# Fitting a nanobody to a Peptidase M15C domain-containing protein

How can a binder hold a surface that mixes an acidic, aspartate-rich loop with helices and exposed hydrophobic side chains? That is the problem posed by this site on a bacterial Peptidase M15C domain-containing protein.

Target: MPLFNKKNIVRFLTLAASFLIAVTTKATPDNALANLKTAYPDFIKKVSHRYIFWKDGTILPLRITPNGSGPVDNDDDGRVRYEYLFRKMYGNSRDEVEKNLVIIYWMPHVYGKRYPLQVTRINGVDKRLMRVSAALEKLPRTFYKYVKNPQGTYCWRNIAHTYRLSTHSFGTTIDINRKYSDYWQWDLEKTGRKISETAPVKYRNRIPLNIVRIFQQNGFIWGGDWEHYDTMHFEYRPELATA

Starting nanobody: QVQLVESGGGSVQAGGSLRLSCAASGNTDSLRVMGWFRQAPGKEREGVAALRLISETPYYADSVKGRFTVSLDNAKNTVYLQMNSLKPEDTALYYCAARGRGGGYIPLSPGQYPYWGQGTQVTVSA

Computed backbone of the complex, before any changes:
Amino acid sequence: MPLFNKKNIVRFLTLAASFLIAVTTKATPDNALANLKTAYPDFIKKVSHRYIFWKDGTILPLRITPNGSGPVDNDDDGRVRYEYLFRKMYGNSRDEVEKNLVIIYWMPHVYGKRYPLQVTRINGVDKRLMRVSAALEKLPRTFYKYVKNPQGTYCWRNIAHTYRLSTHSFGTTIDINRKYSDYWQWDLEKTGRKISETAPVKYRNRIPLNIVRIFQQNGFIWGGDWEHYDTMHFEYRPELATA
Amino acid sequence: QVQLVESGGGSVQAGGSLRLSCAASGNTDSLRVMGWFRQAPGKEREGVAALRLISETPYYADSVKGRFTVSLDNAKNTVYLQMNSLKPEDTALYYCAARGRGGGYIPLSPGQYPYWGQGTQVTVSA
Repeated sequence: MPLFNKKNIVRFLTLAASFLIAVTTKATPDNALANLKTAYPDFIKKVSHRYIFWKDGTILPLRITPNGSGPVDNDDDGRVRYEYLFRKMYGNSRDEVEKNLVIIYWMPHVYGKRYPLQVTRINGVDKRLMRVSAALEKLPRTFYKYVKNPQGTYCWRNIAHTYRLSTHSFGTTIDINRKYSDYWQWDLEKTGRKISETAPVKYRNRIPLNIVRIFQQNGFIWGGDWEHYDTMHFEYRPELATA
Repeated sequence: QVQLVESGGGSVQAGGSLRLSCAASGNTDSLRVMGWFRQAPGKEREGVAALRLISETPYYADSVKGRFTVSLDNAKNTVYLQMNSLKPEDTALYYCAARGRGGGYIPLSPGQYPYWGQGTQVTVSA
């Protein structure tokens, strides 16, 4: 079974030295954390220097150890996630998540009902993804090959032999056409090298940036920005996306 | 390792425009984000705009949204800040900064950045 989680945790410490150099007298990093309330207004009551206050009365600590995970430890530009946040909003079990799923049709004015996708209605993810779909339909048809055959919107599963859920378990993601996408592990597999979180990564991307922009304008982040990149992957993270 | 050189500063009347440039040299293949920061006399350094270099995703401080645009040269060695509709409160020393991977959520905090340029002055008169 893969050991990738151990290396991700250790890597969080590498950034501390650069952060310490800059921490002498400067303003707090609260801009990112203030975005949580704006991003998730149905769930977040307020955010202080030390805590996230949920509307249900739960209080989540903001500060975390250098080795810990939490709302502020989105290392690798958002790839590393704080699962508790997602379980609280989207569901803490398969049954809870599935109660909130709806079916949308991907690019329905081009493909009709060919591509039904399961997406959560929580936080309006279904509506945001439908806005992406409509915007993609307005592109020249030469772009459609990159976005047809979507997959990976919902699949309840753990990451291999860990007790952490895959992000696809929440109905907040889409994988666009795998045929024209790139994933950091594929270069390692092609060259026969071992897959590990410390393996050298050769970046590759074939996805046109105008497609990426359309997703980002609707609150999604792109896996192509990650060091451990996944260019087919988009996930709803309005606290990390552009305005 | 990474050297950043800003240019394009100067004096302009309110309502005018300026374009700042930041040329990066050295080990630039490791860079993932470049940003623009400013410091007015007597004030703390603040984030203005930033750009993720792979996706070219821009981020802006609220005070400059709609007036400033950050962009990347296709050669990926130079980042620009187009400043339109300038106001006297935009007067500051403007810095370019750069970082590699992993810097937290929003790339507008100065503490995320190990590499800094020397700054270029922007002065906006009433």

Numbering is sequential along each chain, not by an antibody scheme. All structures, and all gains or losses in binding, are computed rather than measured. Each trial makes substitutions in the nanobody and is compared with the baseline, the best design so far.

## Trial 1

Problem: Binder Glu56 (CDR2) rests against target Leu209, and Tyr105 (CDR3) against target Asn74 and Leu240. Tryptophan in place of Glu56, with histidine in place of Tyr105, would impair recognition. True?

Solution: True, predicted recognition suffers. Trp56 keeps target Leu209, while His105 trades Asn74 for Val72 as the binder shifts. The smaller ring may fit less well, but either substitution could be responsible.

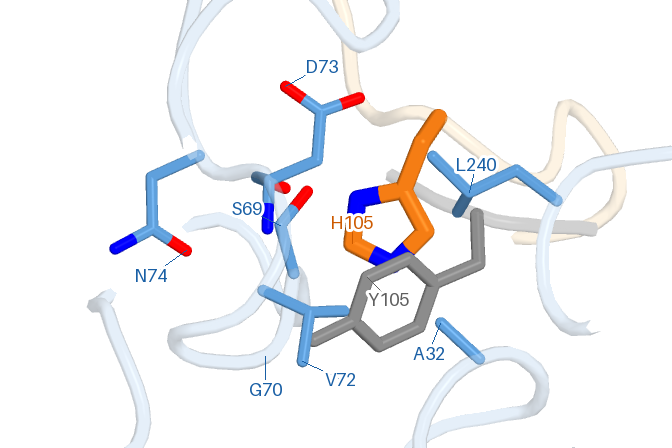
Histidine in place of Tyr105 near target Val72, Asn74 and Leu240, with the old side chain gray, the new orange and target residues blue. These views use one predicted model apiece and draw its polar contacts as dashes; only those that persist from model to model count as bonds in the text.

## Trial 2

Problem: Tyr59 hydrogen-bonds to the target's Leu240 backbone and touches Thr242; Gly102 grazes target Asp76 and Asp77. Does leucine in place of each make a better binder?

Solution: No, predicted binding is about the same, so the baseline stands. Leu59 meets target Asn31, and Leu102 skims Gly78 and Asp225 through Glu227. Binder Arg99 loses its salt bridge, perhaps offset by Tyr105's new contacts with target Asp30, Ser69 and Val80.

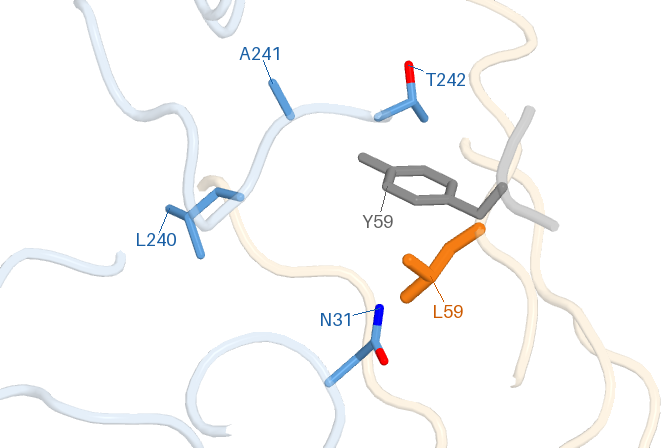
Leucine in place of Tyr59, near target Asn31, Leu240 and Thr242.

## Trial 3

Problem: Ile54 lies against target Tyr203 and Trp222. Ser55 also touches Trp222 and hydrogen-bonds to target Arg213 and Asp225. How does aspartate in place of Ile54, with glycine in place of Ser55, alter recognition?

Solution: Predicted recognition worsens sharply, and no reliable complex emerges. Putting charge against aromatic rings and removing a hydrogen-bonding hydroxyl could both be costly.

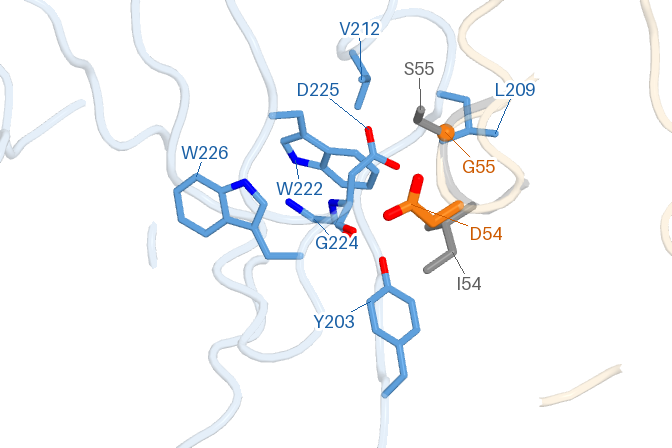
Aspartate and glycine in place of Ile54 and Ser55, overlaid on the baseline pose near target Tyr203, Trp222 and Asp225.

## Trial 4

Problem: Arg52 forms a salt bridge with target Asp77 and touches Asp225, a partner of Ser55. Would lysine in place of Arg52, with threonine in place of Ser55, improve our hit?

Solution: No, it is a large predicted setback, with no dependable binding position. Both substitutions are conservative, yet lysine lacks arginine's flat, multiply bonding tip, and threonine's methyl may crowd its neighbours.

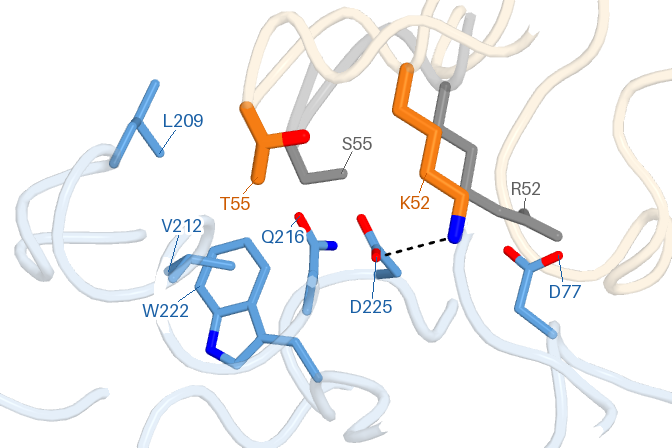
Lysine and threonine in place of Arg52 and Ser55, near target Asp77, Trp222 and Asp225.

## Trial 5

Problem: Tyr59 meets target Leu240 and Thr242, and Gly102 skirts the acidic loop. Is proline in place of Tyr59, with tyrosine in place of Gly102, favourable for binding?

Solution: It is predicted to be strongly unfavourable, and the binder finds no convincing placement. Since leucines are tolerated at both positions, proline's backbone constraint or tyrosine's larger ring may be to blame.

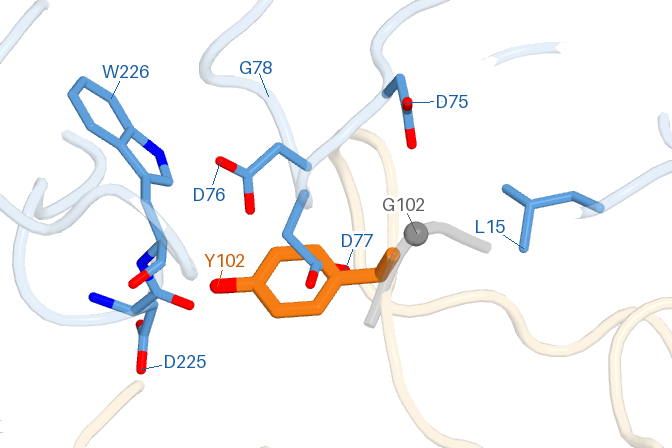
Tyrosine in place of Gly102, overlaid on the baseline pose near target Asp75, Asp76 and Asp77.

## Trial 6

Problem: Arg32 (CDR1) has no lasting target contact, and Gly102 only brushes target Asp76 and Asp77. Leucine in place of Arg32, with lysine in place of Gly102, would impair recognition. True?

Solution: Not true; predicted recognition improves, and both substitutions enter the baseline. Leu32 settles against target Glu227, while Lys102 hardly reaches Asp75. New hydrogen bonds join binder Thr57 to target Arg213, and binder Arg101 to the target's Asp76 backbone. A better seating of the whole binder may explain the gain.

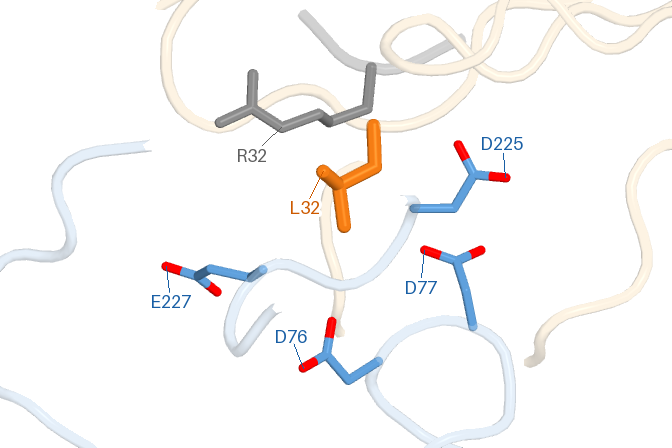
Leucine in place of Arg32, near target Asp76, Asp77 and Glu227.

## Trial 7

Problem: Ile54 now touches target Tyr203 and Asp225. Thr57 hydrogen-bonds to target Arg213 and Gln216 and touches Thr242. Does methionine in place of Ile54, with leucine in place of Thr57, make a better binder?

Solution: Yes, in the prediction it does, and both are carried forward. Met54 keeps the same partners, and Leu57 leans on target Gln216. Thr57's hydrogen bonds go, but binder Ser55 trades its bond to target Arg213 for one to Gln216. Side chains without a branch beside the backbone may let CDR2 settle better.

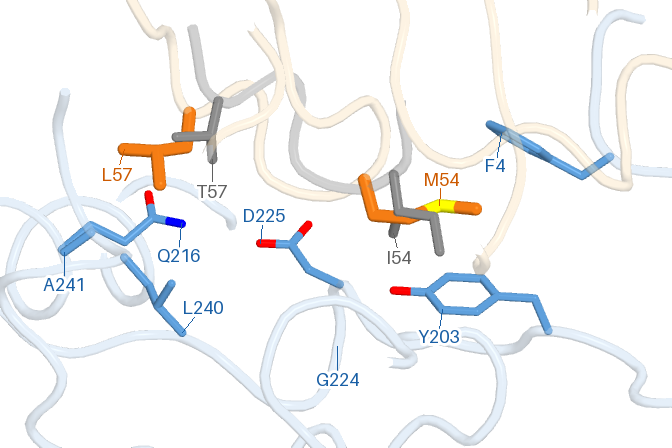
Methionine and leucine in place of Ile54 and Thr57, near target Tyr203, Gln216 and Asp225.

## Trial 8

Problem: Ser55 hydrogen-bonds to target Gln216 and Asp225. Arg101 forms salt bridges with target Asp75, Glu197 and Glu227. How does glutamate in place of Ser55, with tyrosine in place of Arg101, alter recognition?

Solution: Predicted recognition falls steeply, leaving no trustworthy pose. Glutamate would bring negative charge beside target Asp225, and tyrosine cannot form salt bridges, so either could spoil the fit.

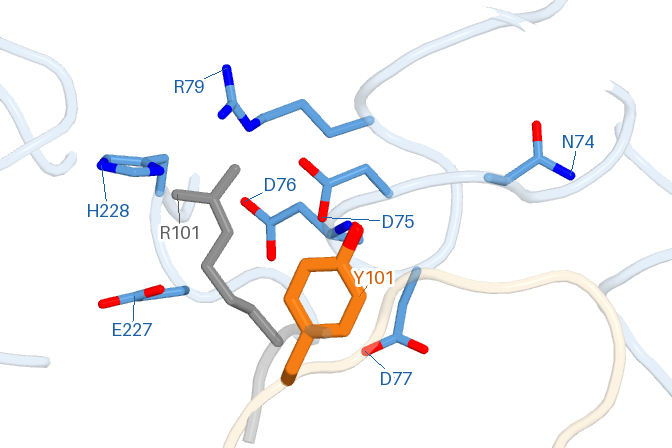
Tyrosine in place of Arg101, overlaid on the baseline pose near target Asp75, Arg79 and Glu227.

## Trial 9

Problem: In the current baseline, Lys102 forms a salt bridge with target Asp75. Would glycine in place of Lys102 improve our hit?

Solution: Yes, it is a predicted improvement and becomes the baseline. The restored glycine hydrogen-bonds through its backbone to target Asp76 and Asp77, and the backbones of binder Ser55 and Glu56 engage target Arg213. Close backbone pairing seems worth more than this salt bridge. In hindsight, Leu32 is the likelier source of trial 6's gain.

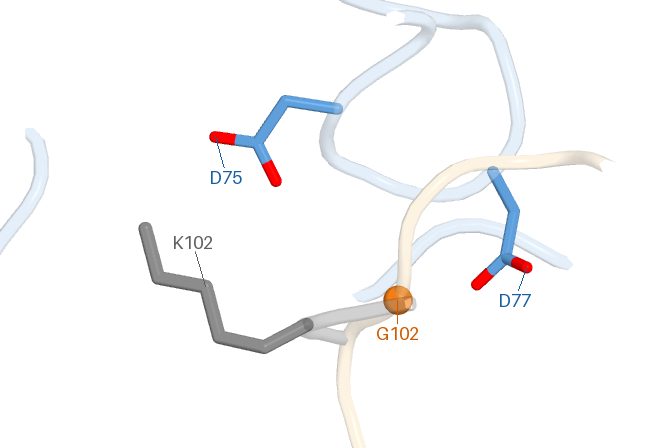
Glycine in place of Lys102, near target Asp75 and Asp77.

## Trial 10

Problem: Tyr105 now sits against target Pro29 and Ala32 and hydrogen-bonds to Asn74. Is leucine in place of Tyr105 favourable for binding?

Solution: It is markedly unfavourable in the model. Leu105 touches target Ala32 and Leu240 but cannot make the side-chain hydrogen bond, and CDR2 loses its bonds to target Arg213. Tyrosine's long ring and hydroxyl probably steady the pose together, consistent with histidine's showing in trial 1.

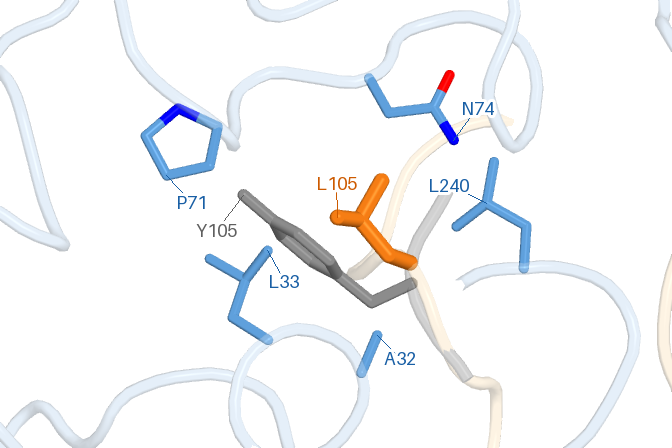
Leucine in place of Tyr105, with the old binder overlaid on the new pose, near target Ala32, Asn74 and Leu240.

## Trial 11

Problem: Gly103 lightly touches target Asn74, Asp75 and Asp77. Leucine in place of Gly103 would impair recognition. True?

Solution: True, recognition is expected to weaken. Leu103 only skims target Arg63 and Val72 through Asp75, while binder Arg101 loses its salt bridge to target Glu197. The added bulk apparently disturbs a neighbour without gaining firm packing.

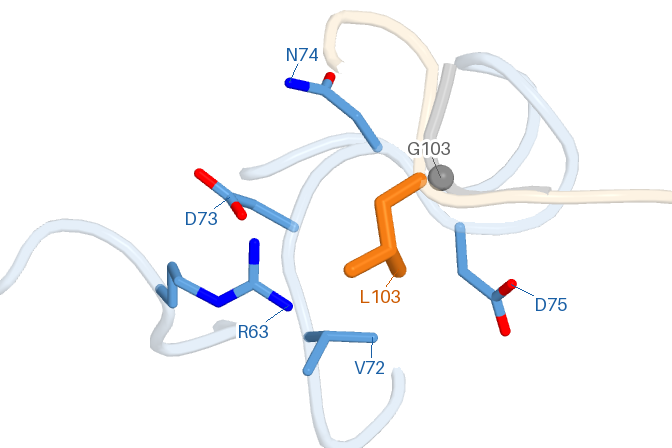
Leucine in place of Gly103, near target Arg63, Asn74 and Asp75.

## Trial 12

Problem: Arg99 pairs with target Asp77, and Arg101 with target Asp75, Glu197 and Glu227. Does glutamine in place of Arg99, with tyrosine in place of Arg101, make a better binder?

Solution: No, a much worse one by prediction. Gln99 finds no stable partner, Tyr101 rests on target Gly78, and binder Arg52 also loses target Asp77. New contacts with target Phe4 do not compensate. The acidic loop probably needs positive partners, though the two arginines' shares cannot be separated.

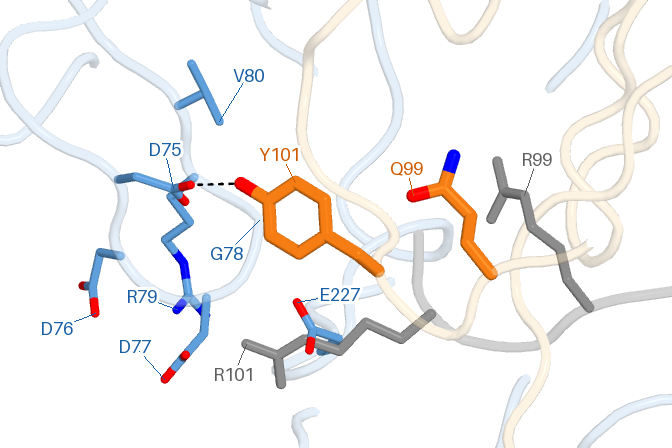
Glutamine and tyrosine in place of Arg99 and Arg101, near target Asp75, Asp77, Gly78 and Glu227.

## Trial 13

Problem: The backbone of Gly102 bonds to target Asp76 and Asp77. How does aspartate in place of Gly102 alter recognition?

Solution: Computed recognition worsens greatly. Asp102 merely grazes target Asn67, and binder Arg101 loses its bridge to target Asp75. Like charges probably drive the loops apart, which would explain why aspartate seems more damaging than leucine or lysine here.

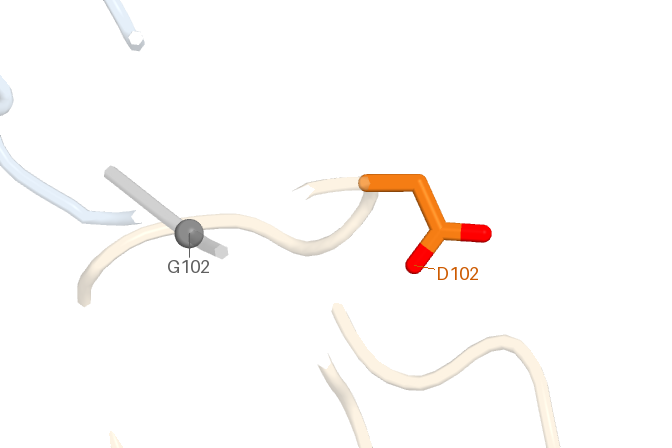
Aspartate in place of Gly102, with the old binder overlaid on the new pose and no target residue near enough to draw.

## Trial 14

Problem: Ser55 hydrogen-bonds to target Arg213, Gln216 and Asp225 while touching Trp222. Would phenylalanine in place of Ser55 improve our hit?

Solution: No, it is a severe predicted setback, without a credible complex. This single substitution shows that position 55 matters on its own. The poor results with glycine, threonine and glutamate, each paired with another substitution, also fit a snug site that needs a small hydroxyl side chain.

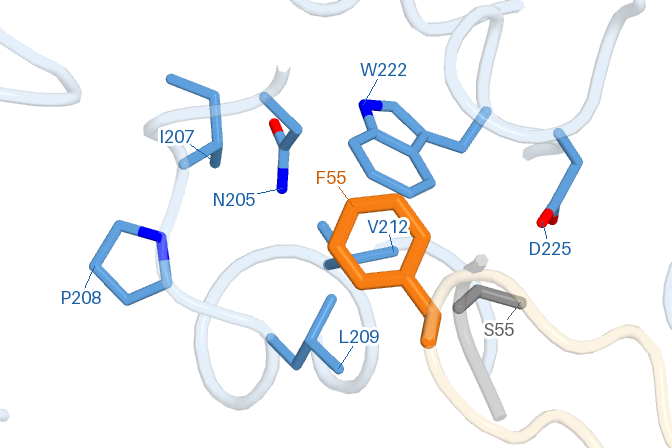
Phenylalanine in place of Ser55, overlaid on the baseline pose near target Leu209, Val212, Trp222 and Asp225.

## Trial 15

Problem: Leu57 leans on target Gln216, and Arg99 pairs with target Asp77. Is isoleucine in place of Leu57, with tyrosine in place of Arg99, favourable for binding?

Solution: The prediction is heavily unfavourable. Ile57 keeps target Gln216, but Tyr99 holds nothing consistently, and binder Ser55 loses its bonds to target Arg213 and Gln216. The missing charge, the altered branching or both may unseat the binder.

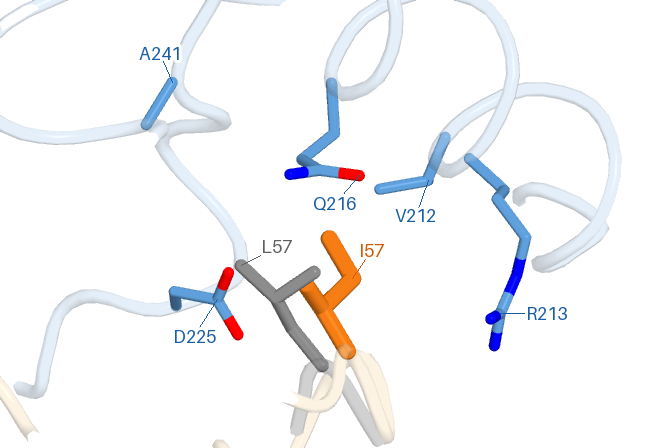
Isoleucine in place of Leu57, near target Arg213, Gln216 and Asp225.

## Trial 16

Problem: Gly102 pairs with the acidic loop's backbone, and Gly111 brushes target Ala27. Proline in place of Gly102, with tyrosine in place of Gly111, would impair recognition. True?

Solution: True, predicted recognition is badly impaired. Neither new residue keeps a target contact, and binder Arg101 lets go of target Asp75. Proline has no backbone NH to donate and may distort the turn, although Tyr111 could contribute.

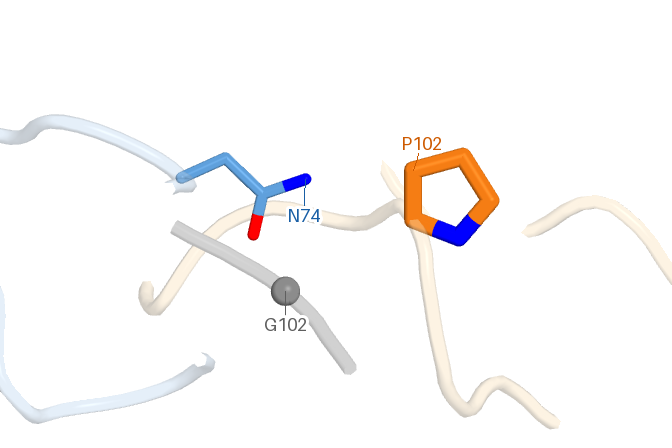
Proline in place of Gly102, with the old binder overlaid on the new pose, near target Asn74.

## Trial 17

Problem: Gln112 makes only glancing contact with target Ala27. Does phenylalanine in place of Gln112 make a better binder?

Solution: No, the modelled binder is far worse. Phe112 finds no regular partner, and binder Arg99 and Arg101 lose their bridges to target Asp77 and Asp75. Gln112's own contact cannot explain this; a change in CDR3's shape might.

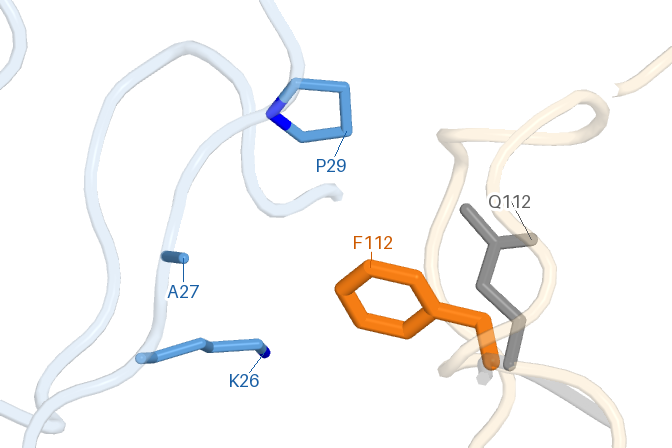
Phenylalanine in place of Gln112, near target Lys26, Ala27 and Pro29.

## What this target wants

The best design is the baseline from trial 9, with leucine in place of Arg32, methionine in place of Ile54 and leucine in place of Thr57. It is predicted to bind far better than the start, with a confidently modelled interface.

Best nanobody: QVQLVESGGGSVQAGGSLRLSCAASGNTDSLLVMGWFRQAPGKEREGVAALRLMSELPYYADSVKGRFTVSLDNAKNTVYLQMNSLKPEDTALYYCAARGRGGGYIPLSPGQYPYWGQGTQVTVSA

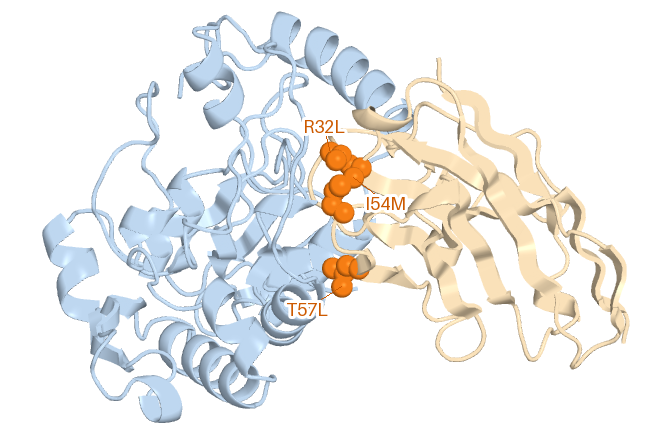
The whole final complex, target pale blue and binder pale orange, with side chains that differ from the start as orange spheres.

At the acidic patch, the predictions favor binder Arg52 and Arg99 facing target Asp77, and Arg101 reaching target Asp75, Glu197 and Glu227, although no arginine is replaced alone. Beside them, they favor glycine at binder positions 102 and 103, apparently letting the backbones approach closely.

In CDR2, they favor small, hydrogen-bonding Ser55 against target Trp222 and Asp225, flanked by nonpolar Met54 on target Tyr203 and Leu57 on target Gln216. Elsewhere, they favor binder Leu32 against target Glu227, and binder Tyr105, with its ring on target Pro29 and Ala32 and a hydrogen bond to Asn74.

They argue against negative charge at binder position 102, bulk at 55 or 103, removing the interface arginines, and placing phenylalanine at 112, however peripheral that position looks.